Editing a nanobody against HypA

The target was hydrogenase maturation factor HypA from Suipraeoptans intestinalis: MHELGIVFEIVKKLDEVVRQSGIDPSEIAEILLELGEASTIVPKYLKECWPAATDGTEFEHVEMEIQVVTATVRCKQCGKVYEYLNQGKVCPGCGSEACSIVTGREFYLKEIHLFYEEEEV

The starting nanobody was: EVQLVESGGGLVQPGGSLRLSCAASGRTFSLHDMAWFRQAPGQEREFVAGISGLDGKTLYADSVRGRFTNSRDNSKNTLYLQMNSLRAEDTAVYYCAALRYIPIFFTDNPESWDYWGQGTLVTVSS

In silico complex, binder last:
Amino acid sequence: MHELGIVFEIVKKLDEVVRQSGIDPSEIAEILLELGEASTIVPKYLKECWPAATDGTEFEHVEMEIQVVTATVRCKQCGKVYEYLNQGKVCPGCGSEACSIVTGREFYLKEIHLFYEEEEV
Amino acid sequence: EVQLVESGGGLVQPGGSLRLSCAASGRTFSLHDMAWFRQAPGQEREFVAGISGLDGKTLYADSVRGRFTNSRDNSKNTLYLQMNSLRAEDTAVYYCAALRYIPIFFTDNPESWDYWGQGTLVTVSS
Repeated sequence: MHELGIVFEIVKKLDEVVRQSGIDPSEIAEILLELGEASTIVPKYLKECWPAATDGTEFEHVEMEIQVVTATVRCKQCGKVYEYLNQGKVCPGCGSEACSIVTGREFYLKEIHLFYEEEEV
Repeated sequence: EVQLVESGGGLVQPGGSLRLSCAASGRTFSLHDMAWFRQAPGQEREFVAGISGLDGKTLYADSVRGRFTNSRDNSKNTLYLQMNSLRAEDTAVYYCAALRYIPIFFTDNPESWDYWGQGTLVTVSS
């Protein structure tokens, strides 16, 4: 399950951020991830794997929250930006199937929320 | 507020070299990814070179690999691009870009990048 490897990578990045910013890990209530809906990463499975990466670490108490970003694309023929559902949709302006992704492939550590304040990373 | 300012562009003969700089201000990007993109007339903006914020790993488009070197000086919040063995097809406006948030994985998609400089023109005359 590739989500397990992903949550270990998130812990590594969280650890580096904490080390460089001086955040006390015991003060962290949750992390907020931003995840694009066009990714192959499933939020439910990512959350289910999170304890495996945090158990026995200084982040064991930290909750994971995920903000999903709608997938949008730009038509290569006419340039119109439109929402892309995971279906074979066509440009509403010209009918072309040729498009490039604009949003929906995000995967960021967006925020670290503390018990008393938020910090944008 | 956040600004990225490119410098070092100019006119150069094929086979020549230039070094581009991107000075970032308004925040520190030491933990964030930064990259160079370029855009030739009539073309879409394309990825040139990137540097990962956390581990400093550098990534290159195939067209520039071996000729360009991307580097960063975190003490100066500055990204560099050393361009050697320049070719006519390297002629473009070169842009510095940075991400607002810390990515779990690197992206070369220009639509994903949050901050952009004004660009610096590199002309390689044949």

Residues are numbered sequentially along each chain, without an antibody numbering scheme. The site combined a helical face of the target, from I6 to S21, with a strand spanning F107 to K110 and neighbouring residues. Binder I102 and I104, in CDR3, formed backbone hydrogen bonds with target L109 and F107. Binder Y101 lay against target Y108 and K110, while L31 and L54 met the helical face. All structures and changes in binding were computed, and none was checked by experiment.

With S112L in CDR3, predicted binding came out about equal to that of the starting design. Serine had only grazed target Y108, whereas leucine lay against R105 and E106 and made a backbone hydrogen bond with Y108. Contacts shifted elsewhere too, with binder L54 gaining target V17 and binder N109 losing its hydrogen bond to target I101. Gains and losses may have cancelled, and the starting design remained the incumbent.

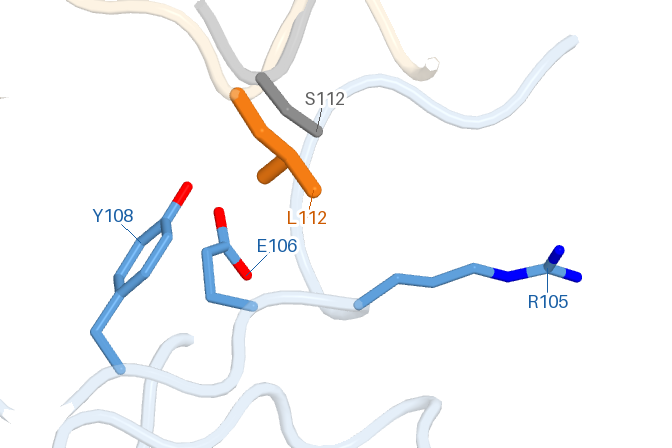
S112L is shown near target R105, E106 and Y108, with the old side chain gray, the new one orange and target residues blue. Only one of the repeated predictions is pictured each time, with dashes for its possible hydrogen bonds; the description keeps to bonds found in a majority of the models.

For the variant combining L99V and P103E in CDR3, predicted binding grew stronger. Leucine 99 had brushed target Y108, and valine made no lasting contact. Position 103 rested against Y108 as either proline or glutamate. These contacts did not explain the gain, and neither edit could be credited alone. Both were carried forward in the new incumbent.

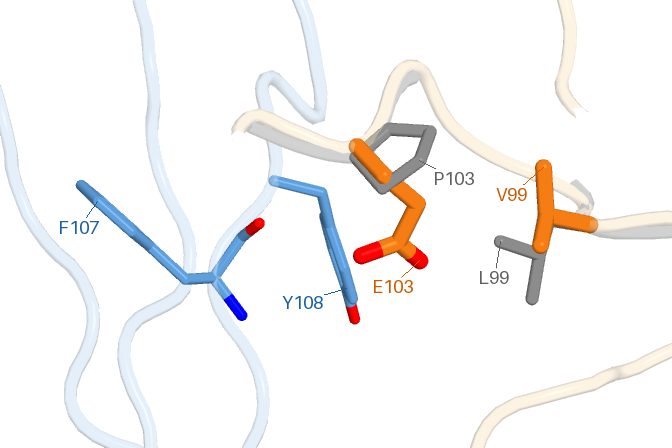
P103E and L99V are shown with target F107 and Y108.

S30T in CDR1 amounted to a neutral edit for predicted binding. Serine had no stable contact with the target, and the slightly larger threonine only skimmed target Q20. The position appeared too peripheral for an extra methyl group to matter, so S30 stayed.

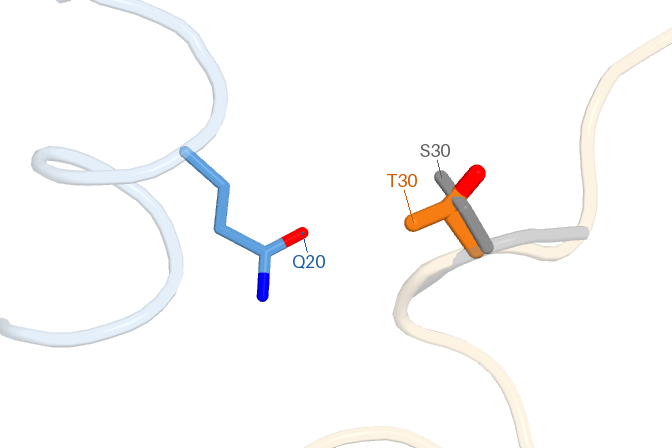
S30T is shown beside target Q20.

The computed verdict on N109Y in CDR3 was improved binding. Asparagine had been in marginal contact with target I101 and R105, while tyrosine settled against R105. Binder E111 also gained a salt bridge to that arginine, and binder F105 reached target E9. An aromatic ring offers a broad surface for an arginine side chain, and may have held this one within reach of E111. Y109 joined the incumbent.

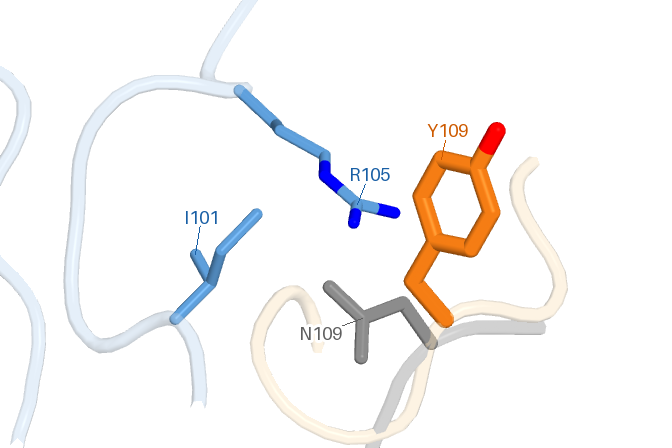
N109Y is shown with target I101 and R105.

With E103W and Y109W swapped in, the binder was predicted to bind much like the incumbent. W103 spread across target R105 through Y108, where glutamate had met only Y108. W109 left R105 to lie against target I101 and hydrogen-bond to its backbone, and the salt bridge from binder E111 to R105 disappeared. The added surface may have merely offset that loss. Neither edit was kept.

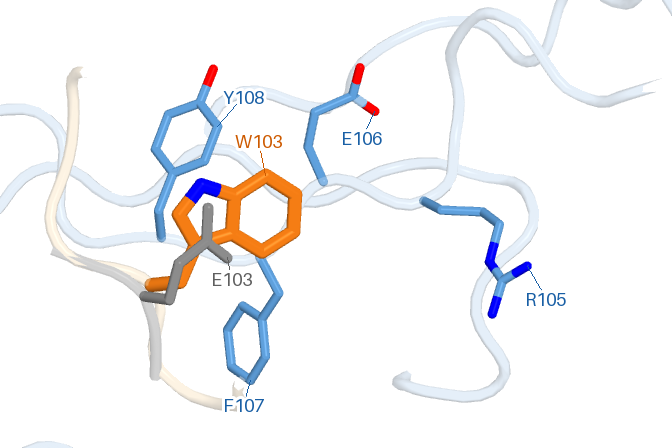
E103W is shown alongside target R105, E106, F107 and Y108.

With Y101M and E103L, predicted binding came out far weaker than for the incumbent. The edits replaced the ring lying against target Y108 and K110 and the glutamate beside Y108. The variant could not be placed reliably on the target, so its contacts were unknown. Loss of the ring was a plausible cause, but the paired edits could not be separated. Both were dropped.

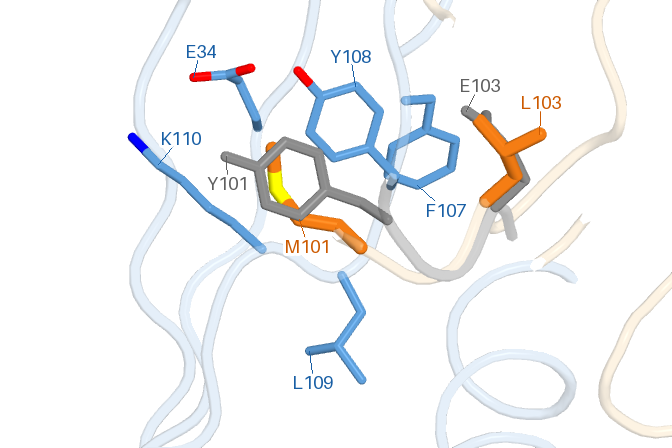
Y101M and E103L are shown with target E34 and F107 through K110.

For the E103P and Y109N variant, predicted binding strength shrank sharply. Both positions had returned to their starting residues, leaving only L99V. Proline still met target Y108, but asparagine merely brushed target I101 and lacked the tyrosine's contact with R105. This fitted the earlier gain from Y109, although the share due to position 103 was unresolved. The incumbent stood.

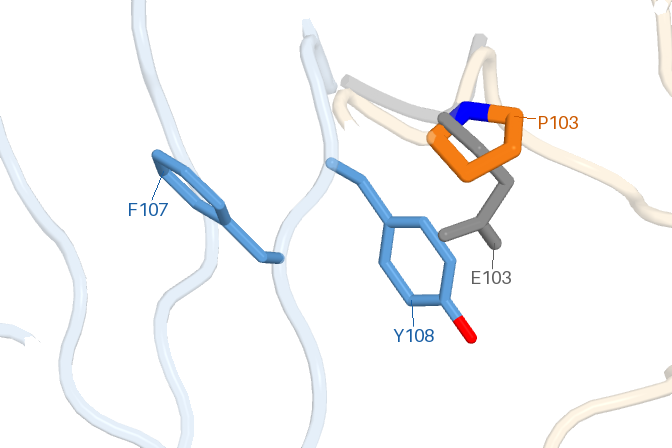
E103P is shown next to target F107 and Y108.

L54I in CDR2, together with I104Y in CDR3, was a large downgrade to predicted binding. L54 had rested on target K13 and E16. I104 had sat among target I10, F107 and Y108 while pairing its backbone with F107. No dependable binding arrangement emerged for the variant. A bulky tyrosine may have crowded that hydrophobic junction, though the altered branching at 54 could also have contributed. Neither edit was retained.

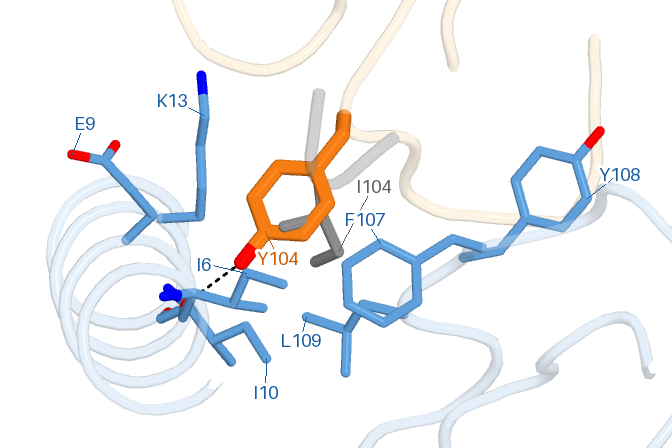
I104Y is shown among target I6, E9, I10, K13 and F107 through L109.

The computed verdict on F105Y with Y109F was greatly reduced binding. One CDR3 ring gained a hydroxyl and the other lost one. Y105 kept target I6 and F107 but lost E9, while F109 still lay against target R105. A hydroxyl may have been unwelcome beside the nonpolar I6 and F107, or useful at 109, but the modest contact changes did not account for so large a drop. The incumbent was unchanged.

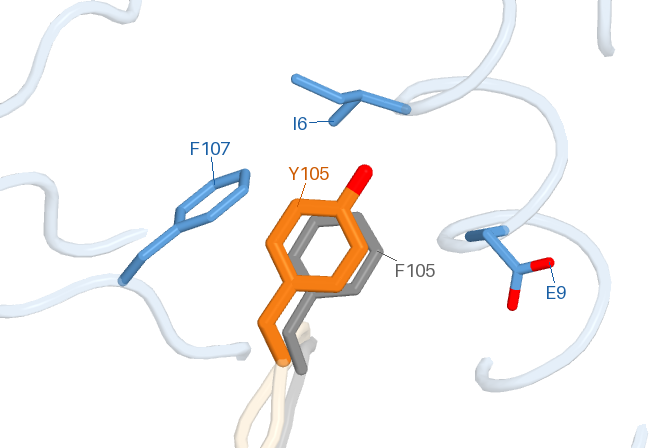
F105Y is shown with target I6, E9 and F107.

When S112L was swapped into the incumbent, the result was a stronger predicted binder. Serine had made no persistent contact here, and leucine again lay against target R105 and E106, presumably covering the nonpolar stems of their side chains. The same edit had been neutral in the starting design. This time V99, E103 and Y109 were present, and Y109 and E111 already engaged R105, which may have given leucine a steadier surface. L112 was carried forward.

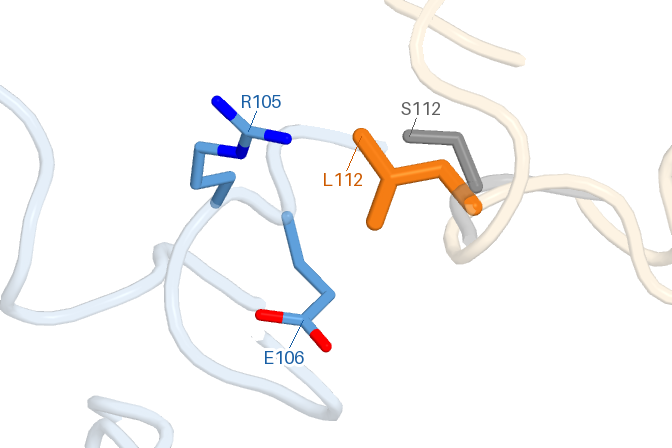
S112L is shown beside target R105 and E106.

With Y101W and I104L, predicted binding came out far weaker than for the incumbent. The edits enlarged the ring that had met target Y108 and K110 and reshaped the side chain beside I10, F107 and Y108. The modelled complex was too uncertain to give new contacts. Both edits preserved chemical class, which suggested that shape mattered at one or both positions. They were discarded.

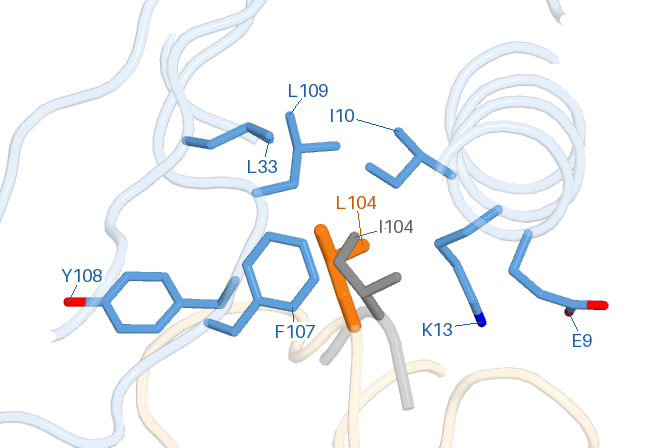
I104L is shown among target E9, I10, K13, L33 and F107 through L109.

For the L54N variant, predicted binding strength fell steeply. Leucine had covered target K13, E16 and V17, whereas asparagine met only K13, to which it hydrogen-bonded. Binder Y109 gained a hydrogen bond to target R105, but E111 lost its salt bridge there and F105 lost target E9. The new polar contacts apparently could not replace nonpolar coverage of the helix. L54 stayed.

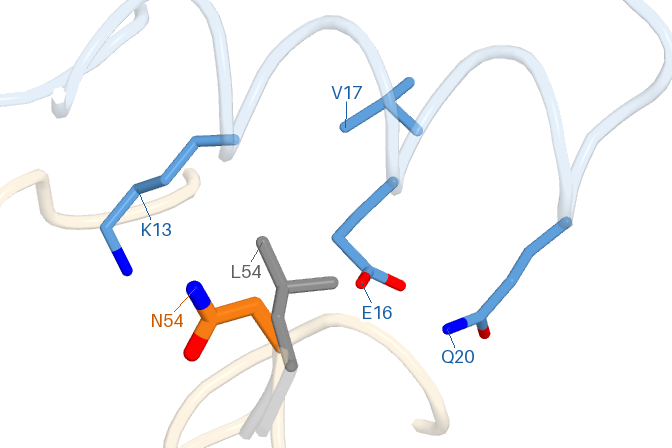
L54N is shown with target K13, E16, V17 and Q20.

E111Q in CDR3 proved a major downgrade to predicted binding. Glutamate had lain against target I101 and formed the salt bridge with R105. Glutamine only grazed I101 and V102, and binder F105 again lost target E9. Since the two side chains are nearly the same size, the missing negative charge was the likely cause. E111 was retained.

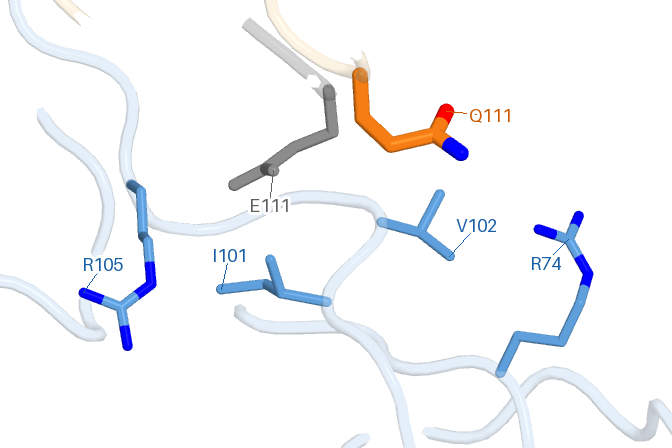
E111Q is shown with target R74, I101, V102 and R105.

The computed verdict on L31V in CDR1 was reduced binding. Both residues rested against target Q20, so the contacts offered no clear explanation. The shorter valine may have covered it less well. The incumbent kept L31.

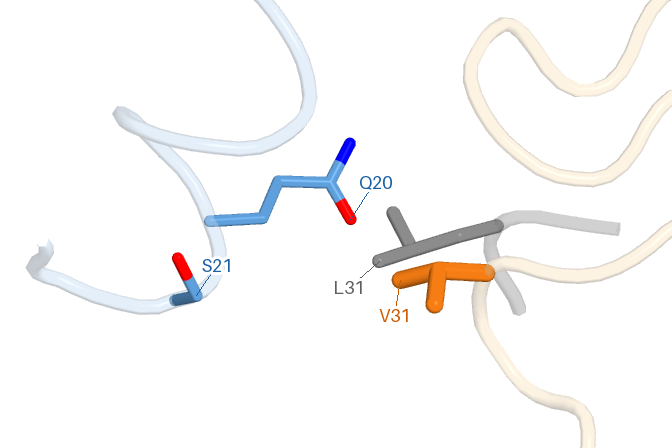
L31V is shown near target Q20 and S21.

With Y101V swapped in alone, the nanobody ended up a far weaker predicted binder. The ring against target Y108 and K110 was gone, and the variant had no trustworthy placement. This isolated a position previously edited only in pairs. Tyrosine probably suited the neighbouring aromatic ring and lysine stem in a way that a small branched residue could not. The edit was rejected.

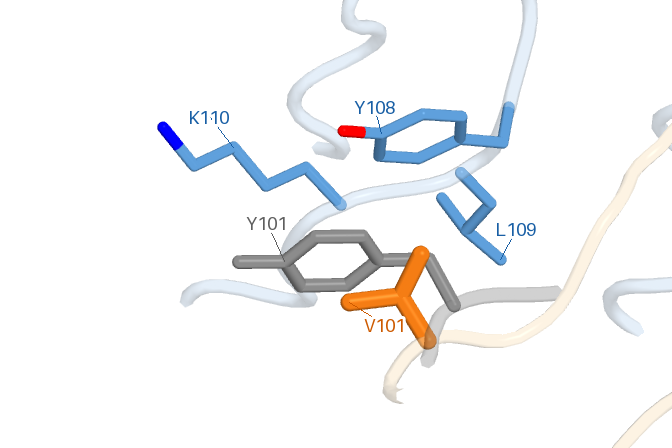
Y101V is shown with target Y108, L109 and K110.

The best design carried L99V, P103E, N109Y and S112L. It was predicted to bind far better than the start, with a confidently modelled interface that included a salt bridge from framework E44 to target K76. Its sequence was: EVQLVESGGGLVQPGGSLRLSCAASGRTFSLHDMAWFRQAPGQEREFVAGISGLDGKTLYADSVRGRFTNSRDNSKNTLYLQMNSLRAEDTAVYYCAAVRYIEIFFTDYPELWDYWGQGTLVTVSS

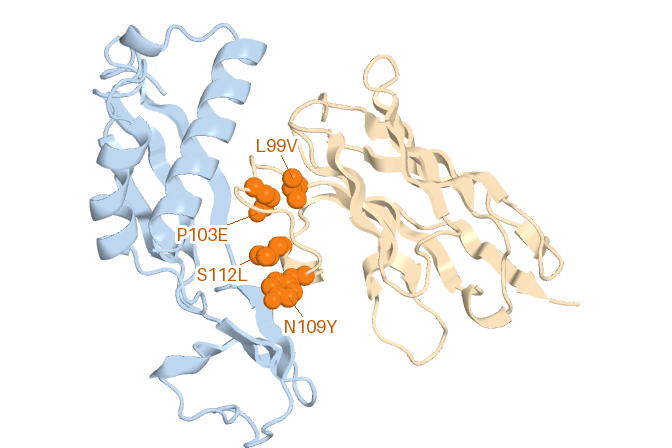
The final complex is shown with the target pale blue, the binder pale orange and the side chains that differ from the start as orange spheres.

For this target, the predictions favored a CDR3 that paired with the target strand through the backbones of I102 and I104, with Y101 against target Y108 and K110. They favored keeping the hydrophobic I104 and F105 where strand met helix, although these were edited only in pairs. Around target R105, they favored tyrosine at binder 109, a negative charge at 111 and, in that setting, leucine at 112. Leucines at binder 31 and 54 suited the helical face. The changes to avoid were shortening L31, making L54 polar, neutralizing E111 and replacing Y101, while extra bulk at 30, or at 103 and 109 together, brought no predicted benefit.